# Nanobody design against a Vibrio DUF2170 family protein

Target, a DUF2170 family protein from Vibrio: MSLTEINAFLNQCEHDWSVETHGESLSITNADGLTAIMVKSDSQILIETLLFPVSTVIDQAEFDNAIMYEQKALPLSGVAKTVVDQQPYYCAFGALSSKSIYENIALEVEVLFQNVQTILHFSHDFLNVSSH

Starting nanobody, numbered sequentially along the chain: QVQLVESGGGLVQAGDSLRLSCAASGRSSIFLPAGWFRQAPGKERERVASISLDGDTTDYADSVKGRFTISRDNAKRTLYLQMNTLKPEDTAVYYCAALFLGEGEYWGQGTQVTVSS

In silico complex, binder last:
């Protein structure tokens, strides 16, 4: 199963997503403007939504501890750090077997977008526009 | 690329009201925490008000509590500052700032508010 085949399936779903192929990844955007990036390896399909820079978190140690306790309650998703343009960011992600059926891939994207909203709500007291 | 544009500043009399707006343009549609800041001549920039993504949590500088109200309209990607009972001490350039999901922090160019006695 290729990214091209996954793109075709996701574009035909009733979720009103915009799906574009960018080299070795898919970009999936919902009606609210949330974007997930999908990459596929031999064993895994990884789906990520980039959240916010680590530098915007008021107390990183406290936030990291809190999210470690809370993320198990997120269905099919987790929270991690990643580096974008030499800057660390928090991201929400889901990981599937590369042998997942198309319906499970679409479900993971849908649930990831829902979990982003939950994560943002949880995070609001930890974020500050002028924390630098 | 995201741009923030403030509007609604101007010259008013002490005791008047003024409403500032800050509109986002560009690809990103999701405001995270956002705020209004101001800088008077010869002073450091200070926080005036901040608001969470869902609007449920607000915070205000002591000097503006009870007079200013921050709000947001996420569908219009717009942040507001209602300024009531304006004082000469409120004279400053007012800036909006916001975090945007996946994009980081952005600042507007500012709008002048001048309150004459």
């Amino acid at each position: 199963m290729s990214l091209t085949e996954i793109n075709a399936f996701l574009n035909q779903c009733e979720h009103d997503w915009s799906v574009e192929t960018h080299g070795e990844s898919l970009s999936i955007t919902n009606a609210d403007g949330l974007t997930a990036i999908m990459v596929k390896s031999d064993s895994q399909i990884l789906i990520e939504t980039l959240l916010f820079p680590v530098s915007t978190v008021i107390d990183q140690a406290e936030f990291d501890n809190a999210i470690m306790y809370e993320q198990k309650a997120l269905p099919l998703s987790g929270v991690a750090k990643t580096v974008v343009d030499q800057q660390p960011y928090y991201c929400a992600f889901g990981a599937l077997s590369s042998k997942s059926i198309y319906e499970n891939i679409a479900l993971e994207v849908e649930v990831l977008f829902q979990n982003v909203q939950t994560i943002l709500h949880f995070s609001h007291d930890f974020l500050n526009v002028s924390s630098h | 690329q995201v741009q923030l544009v403030e509007s609604g500043g101007g010259l008013v009399q002490a005791g008047d009201s003024l409403r500032l707006s800050c509109a986002a343009s560009g690809r990103s549609s999701i405001f995270l925490p956002a705020g209004w800041f101001r800088q008077a001549p010869g002073k450091e920039r200070e926080r005036v008000a901040s608001i969470s993504l869902d609007g449920d949590t607000t915070d205000y500088a002591d000097s503006v509590k009870g007079r200013f109200t921050i709000s947001r309209d996420n569908a219009k990607r717009t942040l507001y500052l209602q300024m009531n009972t304006l004082k000469p001490e409120d004279t400053a350039v007012y800036y909006c700032a916001a975090l945007f999901l996946g994009e980081g922090e952005y600042w507007g160019q500012g709008t002048q508010v001048t309150v004459s006695s």

Every structure and binding outcome here is a computed prediction, and nothing has been measured.

## The loops facing the target's Leu34 and His124 helix

What does Leu53Trp do in CDR2, where the leucine rests against target Leu120?

Prediction: Affinity is about the same, and the starting design remains the running best. Trp53 keeps the contact and reaches target Gln117, while binder Leu99 picks up target Phe52. There seems to be room for a large ring here, but little reward.

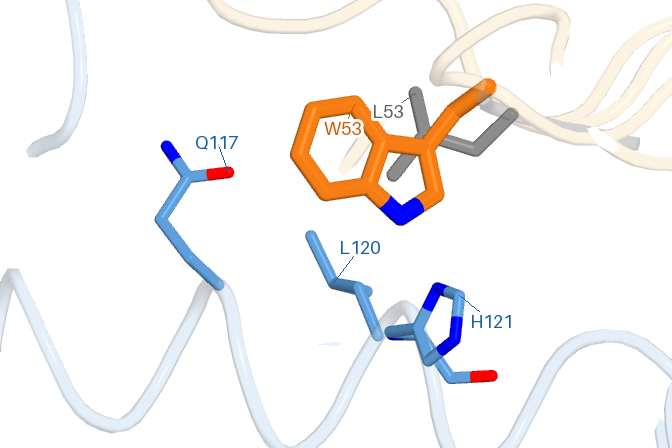
Leu53Trp near target Gln117, Leu120 and His121, with the old side chain gray, the new one orange and target residues blue. Here and below, any dashes link polar atoms that lie close in one sampled model; the discussion ignores those that don't recur across predictions.

What about Ile30Arg in CDR1, where the isoleucine lies against target Leu34?

Prediction: The mutation is predicted to destabilize the complex and is dropped. The candidate cannot be placed reliably on the target. A charged side chain is probably a poor partner for the nonpolar leucine.

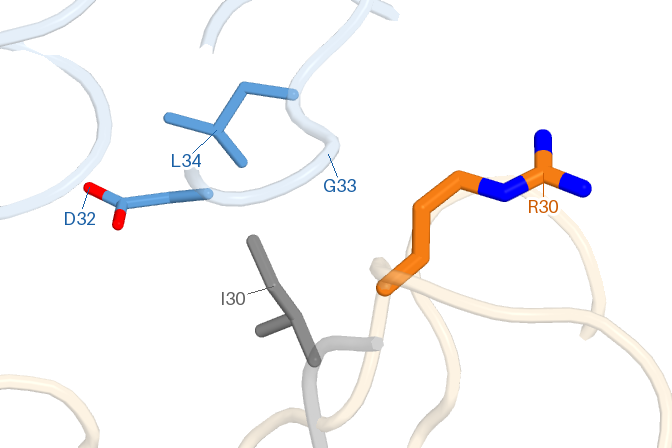
Ile30Arg beside target Asp32, Gly33 and Leu34.

CDR3's Leu101 nestles against target Leu51 and Leu120. How does Leu101Phe fare?

Prediction: Predicted affinity falls, so leucine stays. No dependable binding arrangement emerges. Phenylalanine is also hydrophobic, which suggests that its larger, flat ring is the wrong shape for the space.

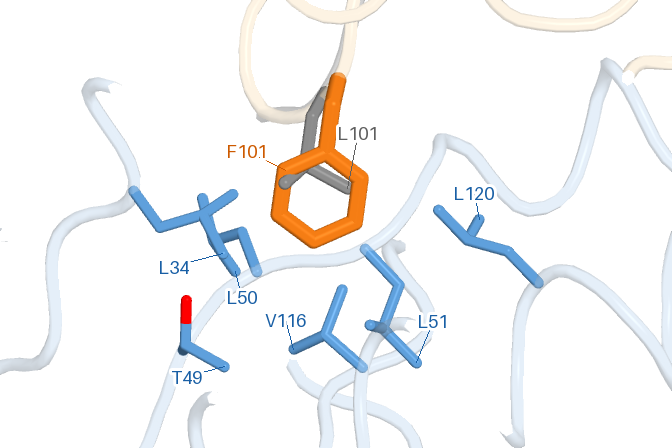
Leu101Phe among target Leu34, Leu51, Val116 and Leu120.

What follows from Thr57Gly, at a CDR2 residue that only grazes target His124 and Asp125?

Prediction: Predicted affinity hardly moves, and the running best is unchanged. Gly57 has no lasting contact with the target, so the threonine apparently contributes little in this design.

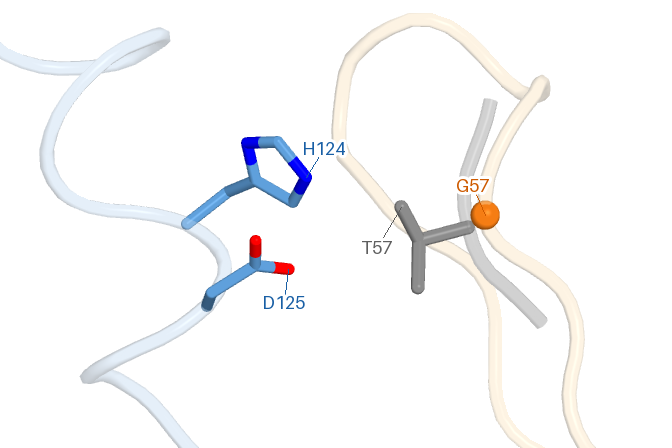
Thr57Gly near target His124 and Asp125.

What does Leu101Thr do to the leucine's contact with target Leu51 and Leu120?

Prediction: Predicted affinity drops, and the mutation is set aside. The nanobody's placement becomes uncertain. With a smaller, polar residue and a larger, aromatic one both doing worse, the site seems to need leucine's shape as well as its hydrophobicity.

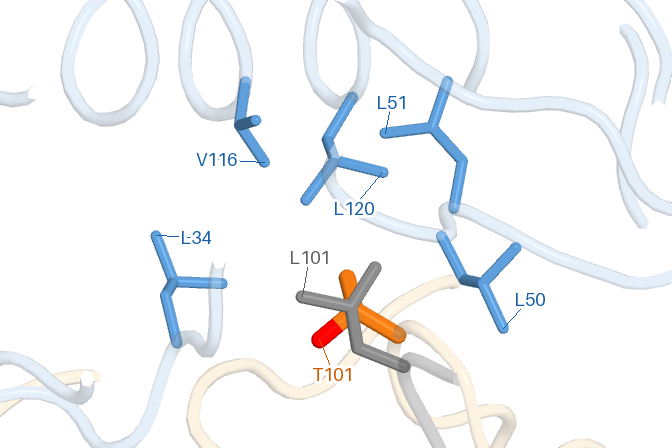
Leu101Thr among target Leu34, Leu51, Val116 and Leu120.

What happens with Pro33Arg + Leu101Thr, which replaces both a CDR1 proline touching target Leu127 and the leucine between target Leu51 and Leu120?

Prediction: The pair is predicted to destabilize the complex, and neither mutation is kept. The model offers no trustworthy contacts. Leu101Thr is unfavorable alone, so this says little about the arginine.

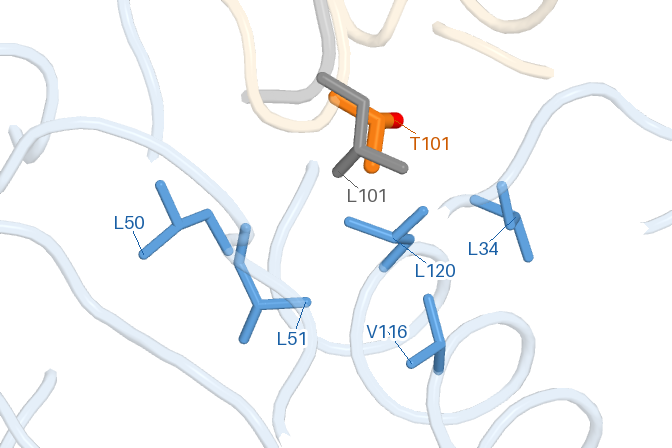
Leu101Thr, from the paired candidate, near target Leu34, Leu51 and Leu120.

## The target's Thr56 and the loop from Leu127

Binder Pro33 touches target Leu127, and CDR3's Glu105 touches target Val129. What comes of Pro33Leu + Glu105Tyr?

Prediction: Predicted affinity falls, and the starting design stands. The candidate has no well-defined position on the target. Either larger side chain could crowd this loop, but their effects cannot be separated.

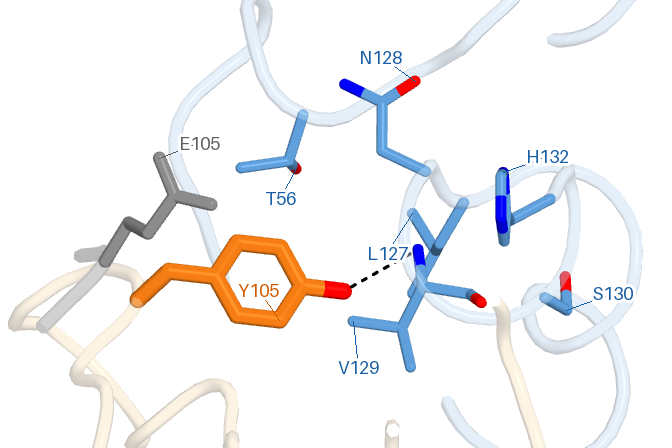
Glu105Tyr near target Leu127, Val129 and Ser130.

CDR3's Leu99 sits against target Thr56 and Leu127. What is the effect of Leu99Tyr?

Prediction: It is predicted to destabilize the complex and is discarded. How the candidate would bind is unresolved. The tyrosine ring may be too large for the gap.

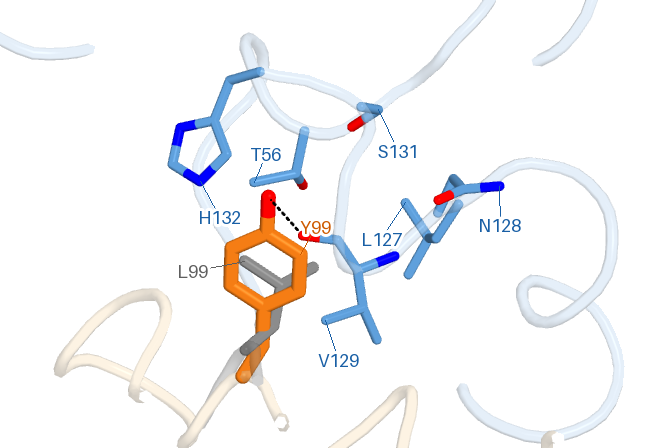
Leu99Tyr near target Thr56, Leu127 and Val129.

And Leu99Val, at the same contact with target Thr56 and Leu127?

Prediction: Predicted affinity rises sharply, making this candidate the running best. Val99 keeps target Thr56 but gives up Leu127. Binder Pro33 now meets target Asn128, binder Asp54 meets target His124, and binder Thr57 hydrogen-bonds to target Asp125. Binder Ser52 and Glu105 lose their packing against target His124 and Val129, respectively. A shorter side chain plausibly lets the surrounding loops settle better, which also fits the tyrosine result.

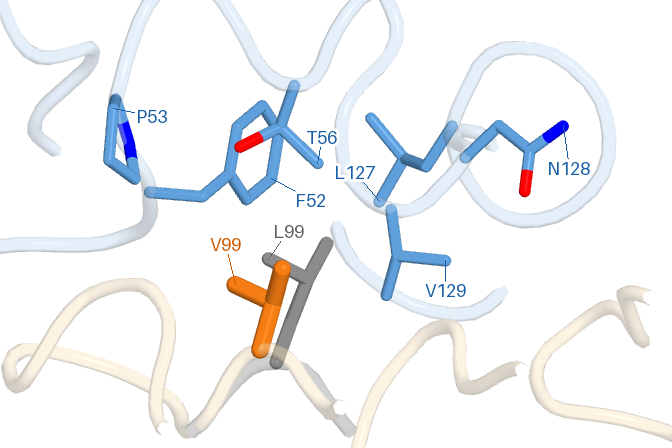
Leu99Val near target Phe52, Thr56 and Leu127.

Binder Glu105 now lies against target Ser130 and hydrogen-bonds to its side chain and backbone. What does Glu105Gln do?

Prediction: The mutation is predicted to stabilize the complex and joins the running best. Gln105 keeps the backbone bond, loses the other Ser130 contacts and leans on target Val129. Binder framework residues Phe37 and Trp107 reach target Ser131. A neutral amide may be easier than a charge to shelter beside a valine.

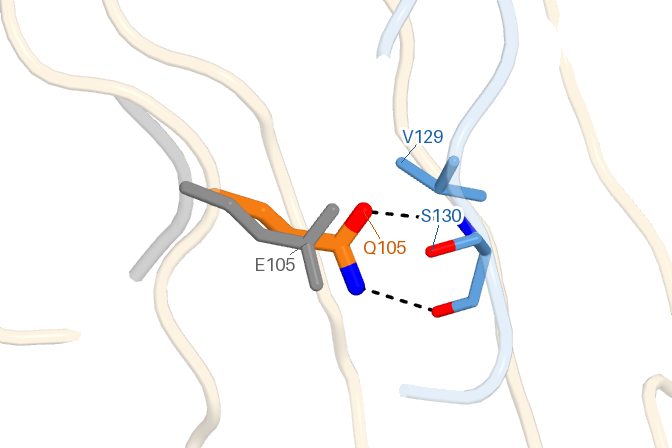
Glu105Gln beside target Val129 and Ser130.

CDR1's Phe31 makes no persistent target contact, while CDR2's Thr57 hydrogen-bonds to target Asp125. How does Phe31Ile + Thr57Arg fare?

Prediction: Predicted affinity rises, and both mutations enter the running best. Ile31 also lacks a lasting contact. Arg57 bonds to the backbone of target Leu127, and binder Asp59 gains a hydrogen bond to target Asn128. Arginine's reach may help, but isoleucine could be reshaping CDR1, and neither is tested alone.

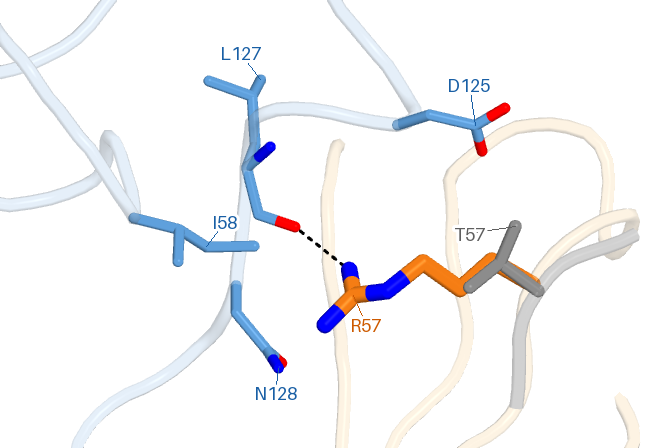
Thr57Arg near target Asp125, Leu127 and Asn128.

## Around the target's Val129

What does Gly35Pro do at the end of CDR1, where the glycine just brushes target Val129?

Prediction: Predicted affinity falls steeply, so glycine stays. Pro35 presses against Val129, and binder Arg47, Leu53 and Arg57 gain contacts with target Asn128, Leu120 and His124, respectively. However, binder Pro33 loses target Thr56 and Asn128, and binder Phe37 loses target Ser130. The added ring probably pushes its neighbors out of place and may strain the backbone.

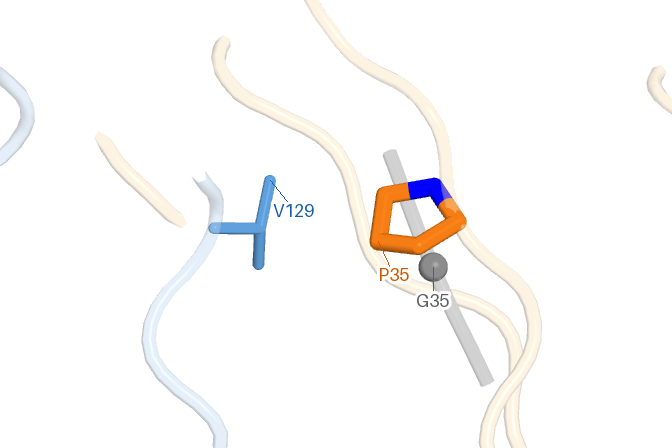
Gly35Pro beside target Val129.

In CDR3, Ala97 lightly touches target Val129 and Val99 rests on target Thr56. What follows from Ala97Tyr + Val99Tyr?

Prediction: The pair is predicted to destabilize the complex severely and is rejected. No reliable arrangement is found. Crowding is likely, given the earlier tyrosine at 99, though the share due to Tyr97 is unknown.

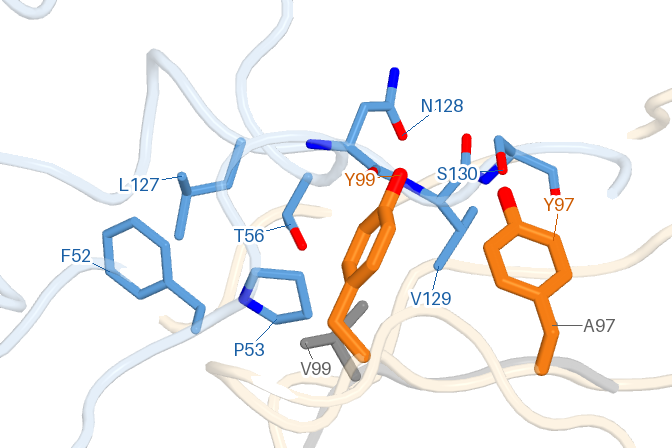
Ala97Tyr + Val99Tyr, overlaid on the earlier design's pose, near target Thr56, Leu127 and Val129.

CDR1's Ala34 skims target Val129, while binder Gln105 leans on that valine and bonds to the target's Ser130 backbone. What about Ala34Gly + Gln105Leu?

Prediction: There is a large fall in predicted affinity, and the running best holds. Gly34 still skims Val129, and Leu105 touches it but cannot make the side-chain hydrogen bond. The nanobody shifts: its Leu53 gains target Leu120, its Leu32 loses target Leu127, and its Pro33 loses target Thr56 and Asn128. The missing bond or a looser CDR1 could be responsible.

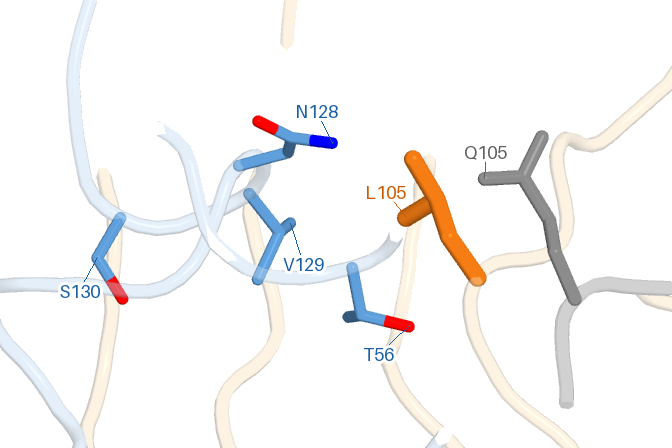
Gln105Leu near target Asn128, Val129 and Ser130.

How does Gly35Asp fare, at the glycine that brushes target Val129?

Prediction: It is predicted to destabilize the complex greatly and is not kept. The binding geometry is uncertain. Aspartate would put a charge beside a nonpolar residue, and together with the proline result this suggests little room for any side chain.

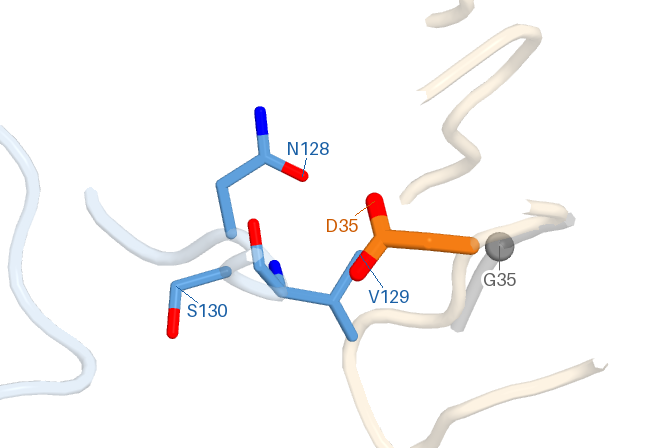
Gly35Asp, overlaid on the earlier design's pose, near target Asn128, Val129 and Ser130.

Binder Pro33 now contacts target Thr56, Leu127, Asn128 and Val129. What does Pro33Leu do alone?

Prediction: Predicted affinity drops sharply, so proline stays. Leu33 loses Thr56 but keeps the rest, and binder Gln105 gains packing against target Ser130. Binder Leu32 leaves target Leu127, and the hydrogen bonds from binder Asp59 to target Asn128 and from binder Glu103 to target Tyr89 disappear. Proline's compact, rigid ring probably holds CDR1 in a shape that fits.

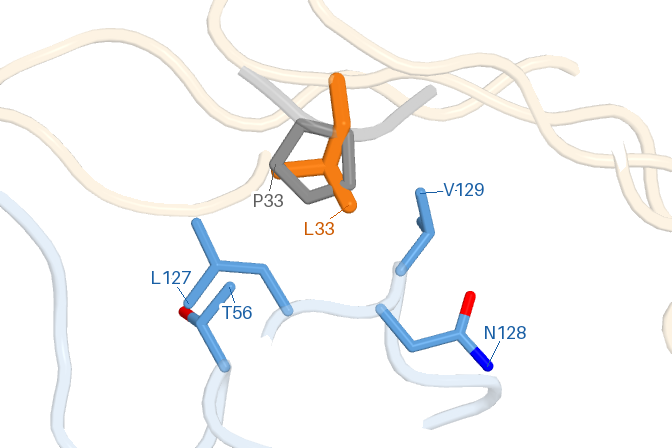
Pro33Leu among target Thr56, Leu127, Asn128 and Val129.

## Along the target's Leu51 strand

CDR2's Ser52 grazes target His124 and Asp125, and binder Leu101 sits against target Leu51 and Leu120. What comes of Ser52Thr + Leu101Pro?

Prediction: Predicted affinity falls, and both mutations are dropped. Thr52 makes the same faint contacts, while Pro101 keeps Leu120 and trades Leu51 for target Leu34. Binder Ser29 gains hydrogen bonds to target Asp32, but binder Pro33, Asp59 and Glu103 lose target Thr56, Asn128 and Tyr89, respectively. Earlier results at 101 make proline the likelier cause, though it is not isolated.

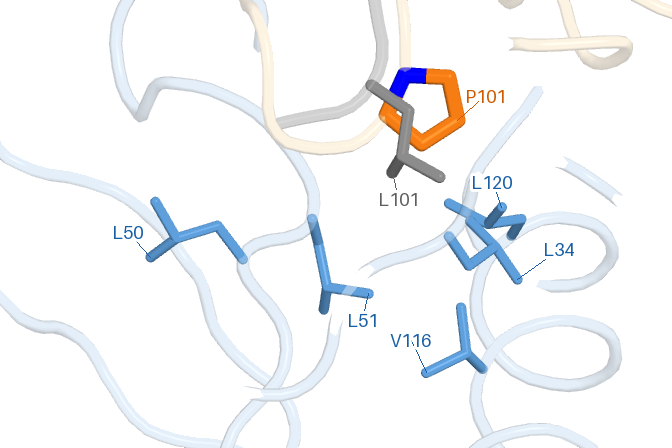
Leu101Pro among target Leu34, Leu51 and Leu120.

CDR1's Ser28 lightly touches target Asp32 and Gly33, and CDR3's Gly102 forms a backbone-to-backbone hydrogen bond with target Leu51. What does Ser28His + Gly102Leu do?

Prediction: The pair is predicted to destabilize the complex substantially, leaving the running best in place. His28 rests on target Gly33, and Leu102 keeps the backbone bond while adding target Leu50. Binder Glu103 loses its bond to target Tyr89. These contacts hardly explain so large a fall; the loop may need glycine's flexibility, but either mutation could be responsible.

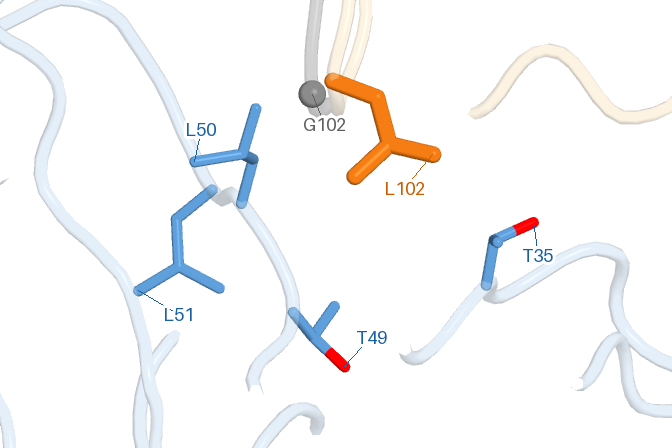
Gly102Leu beside target Thr49, Leu50 and Leu51.

## What the target wants from a binder

The best design carries Phe31Ile + Thr57Arg + Leu99Val + Glu105Gln. Its predicted affinity is far above the starting design's, and its interface is modelled with confidence.

Final sequence: QVQLVESGGGLVQAGDSLRLSCAASGRSSIILPAGWFRQAPGKERERVASISLDGDRTDYADSVKGRFTISRDNAKRTLYLQMNTLKPEDTAVYYCAAVFLGEGQYWGQGTQVTVSS

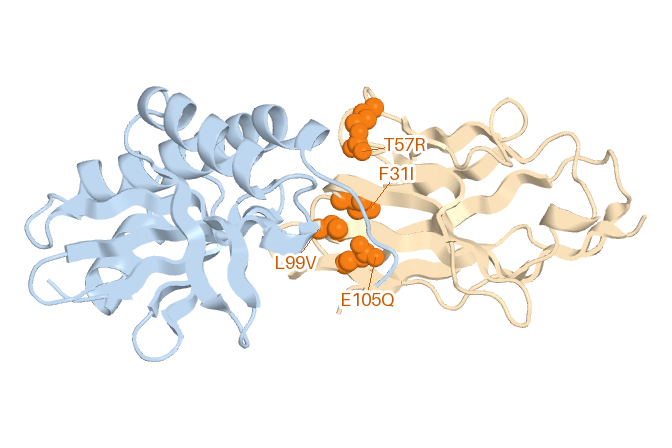
The final complex, with the target pale blue, the binder pale orange and the side chains that differ from the start as orange spheres.

The predictions favor close-fitting nonpolar residues at the heart of the interface: binder Leu101 against target Leu51 and Leu120, binder Leu32 against target Phe52, Leu120 and Leu127, and a short valine at 99 against target Thr56. Beside target Val129, they favor proline at binder position 33 and glycine at 35.

Around these, the favored design uses hydrogen bonds. Binder Gly102 pairs with the target's Leu51 backbone, and binder Glu103 bonds to target Tyr89. Along the target's C-terminal loop, a neutral glutamine at binder 105 bonds to Ser130, binder Arg57 to Leu127, and binder Ser50 and Asp59 to Asn128. The framework also takes part, with Arg45 and Arg47 bonding to that loop's backbone and Phe37 and Trp107 lying against it.

The predictions argue against aromatic rings at binder positions 99 and 101, threonine at 101, arginine at 30, and added bulk at 33 or 35. A new contact is not enough in itself, since several candidates gain some while predicted affinity falls, and the largest predicted gain comes from shortening a side chain.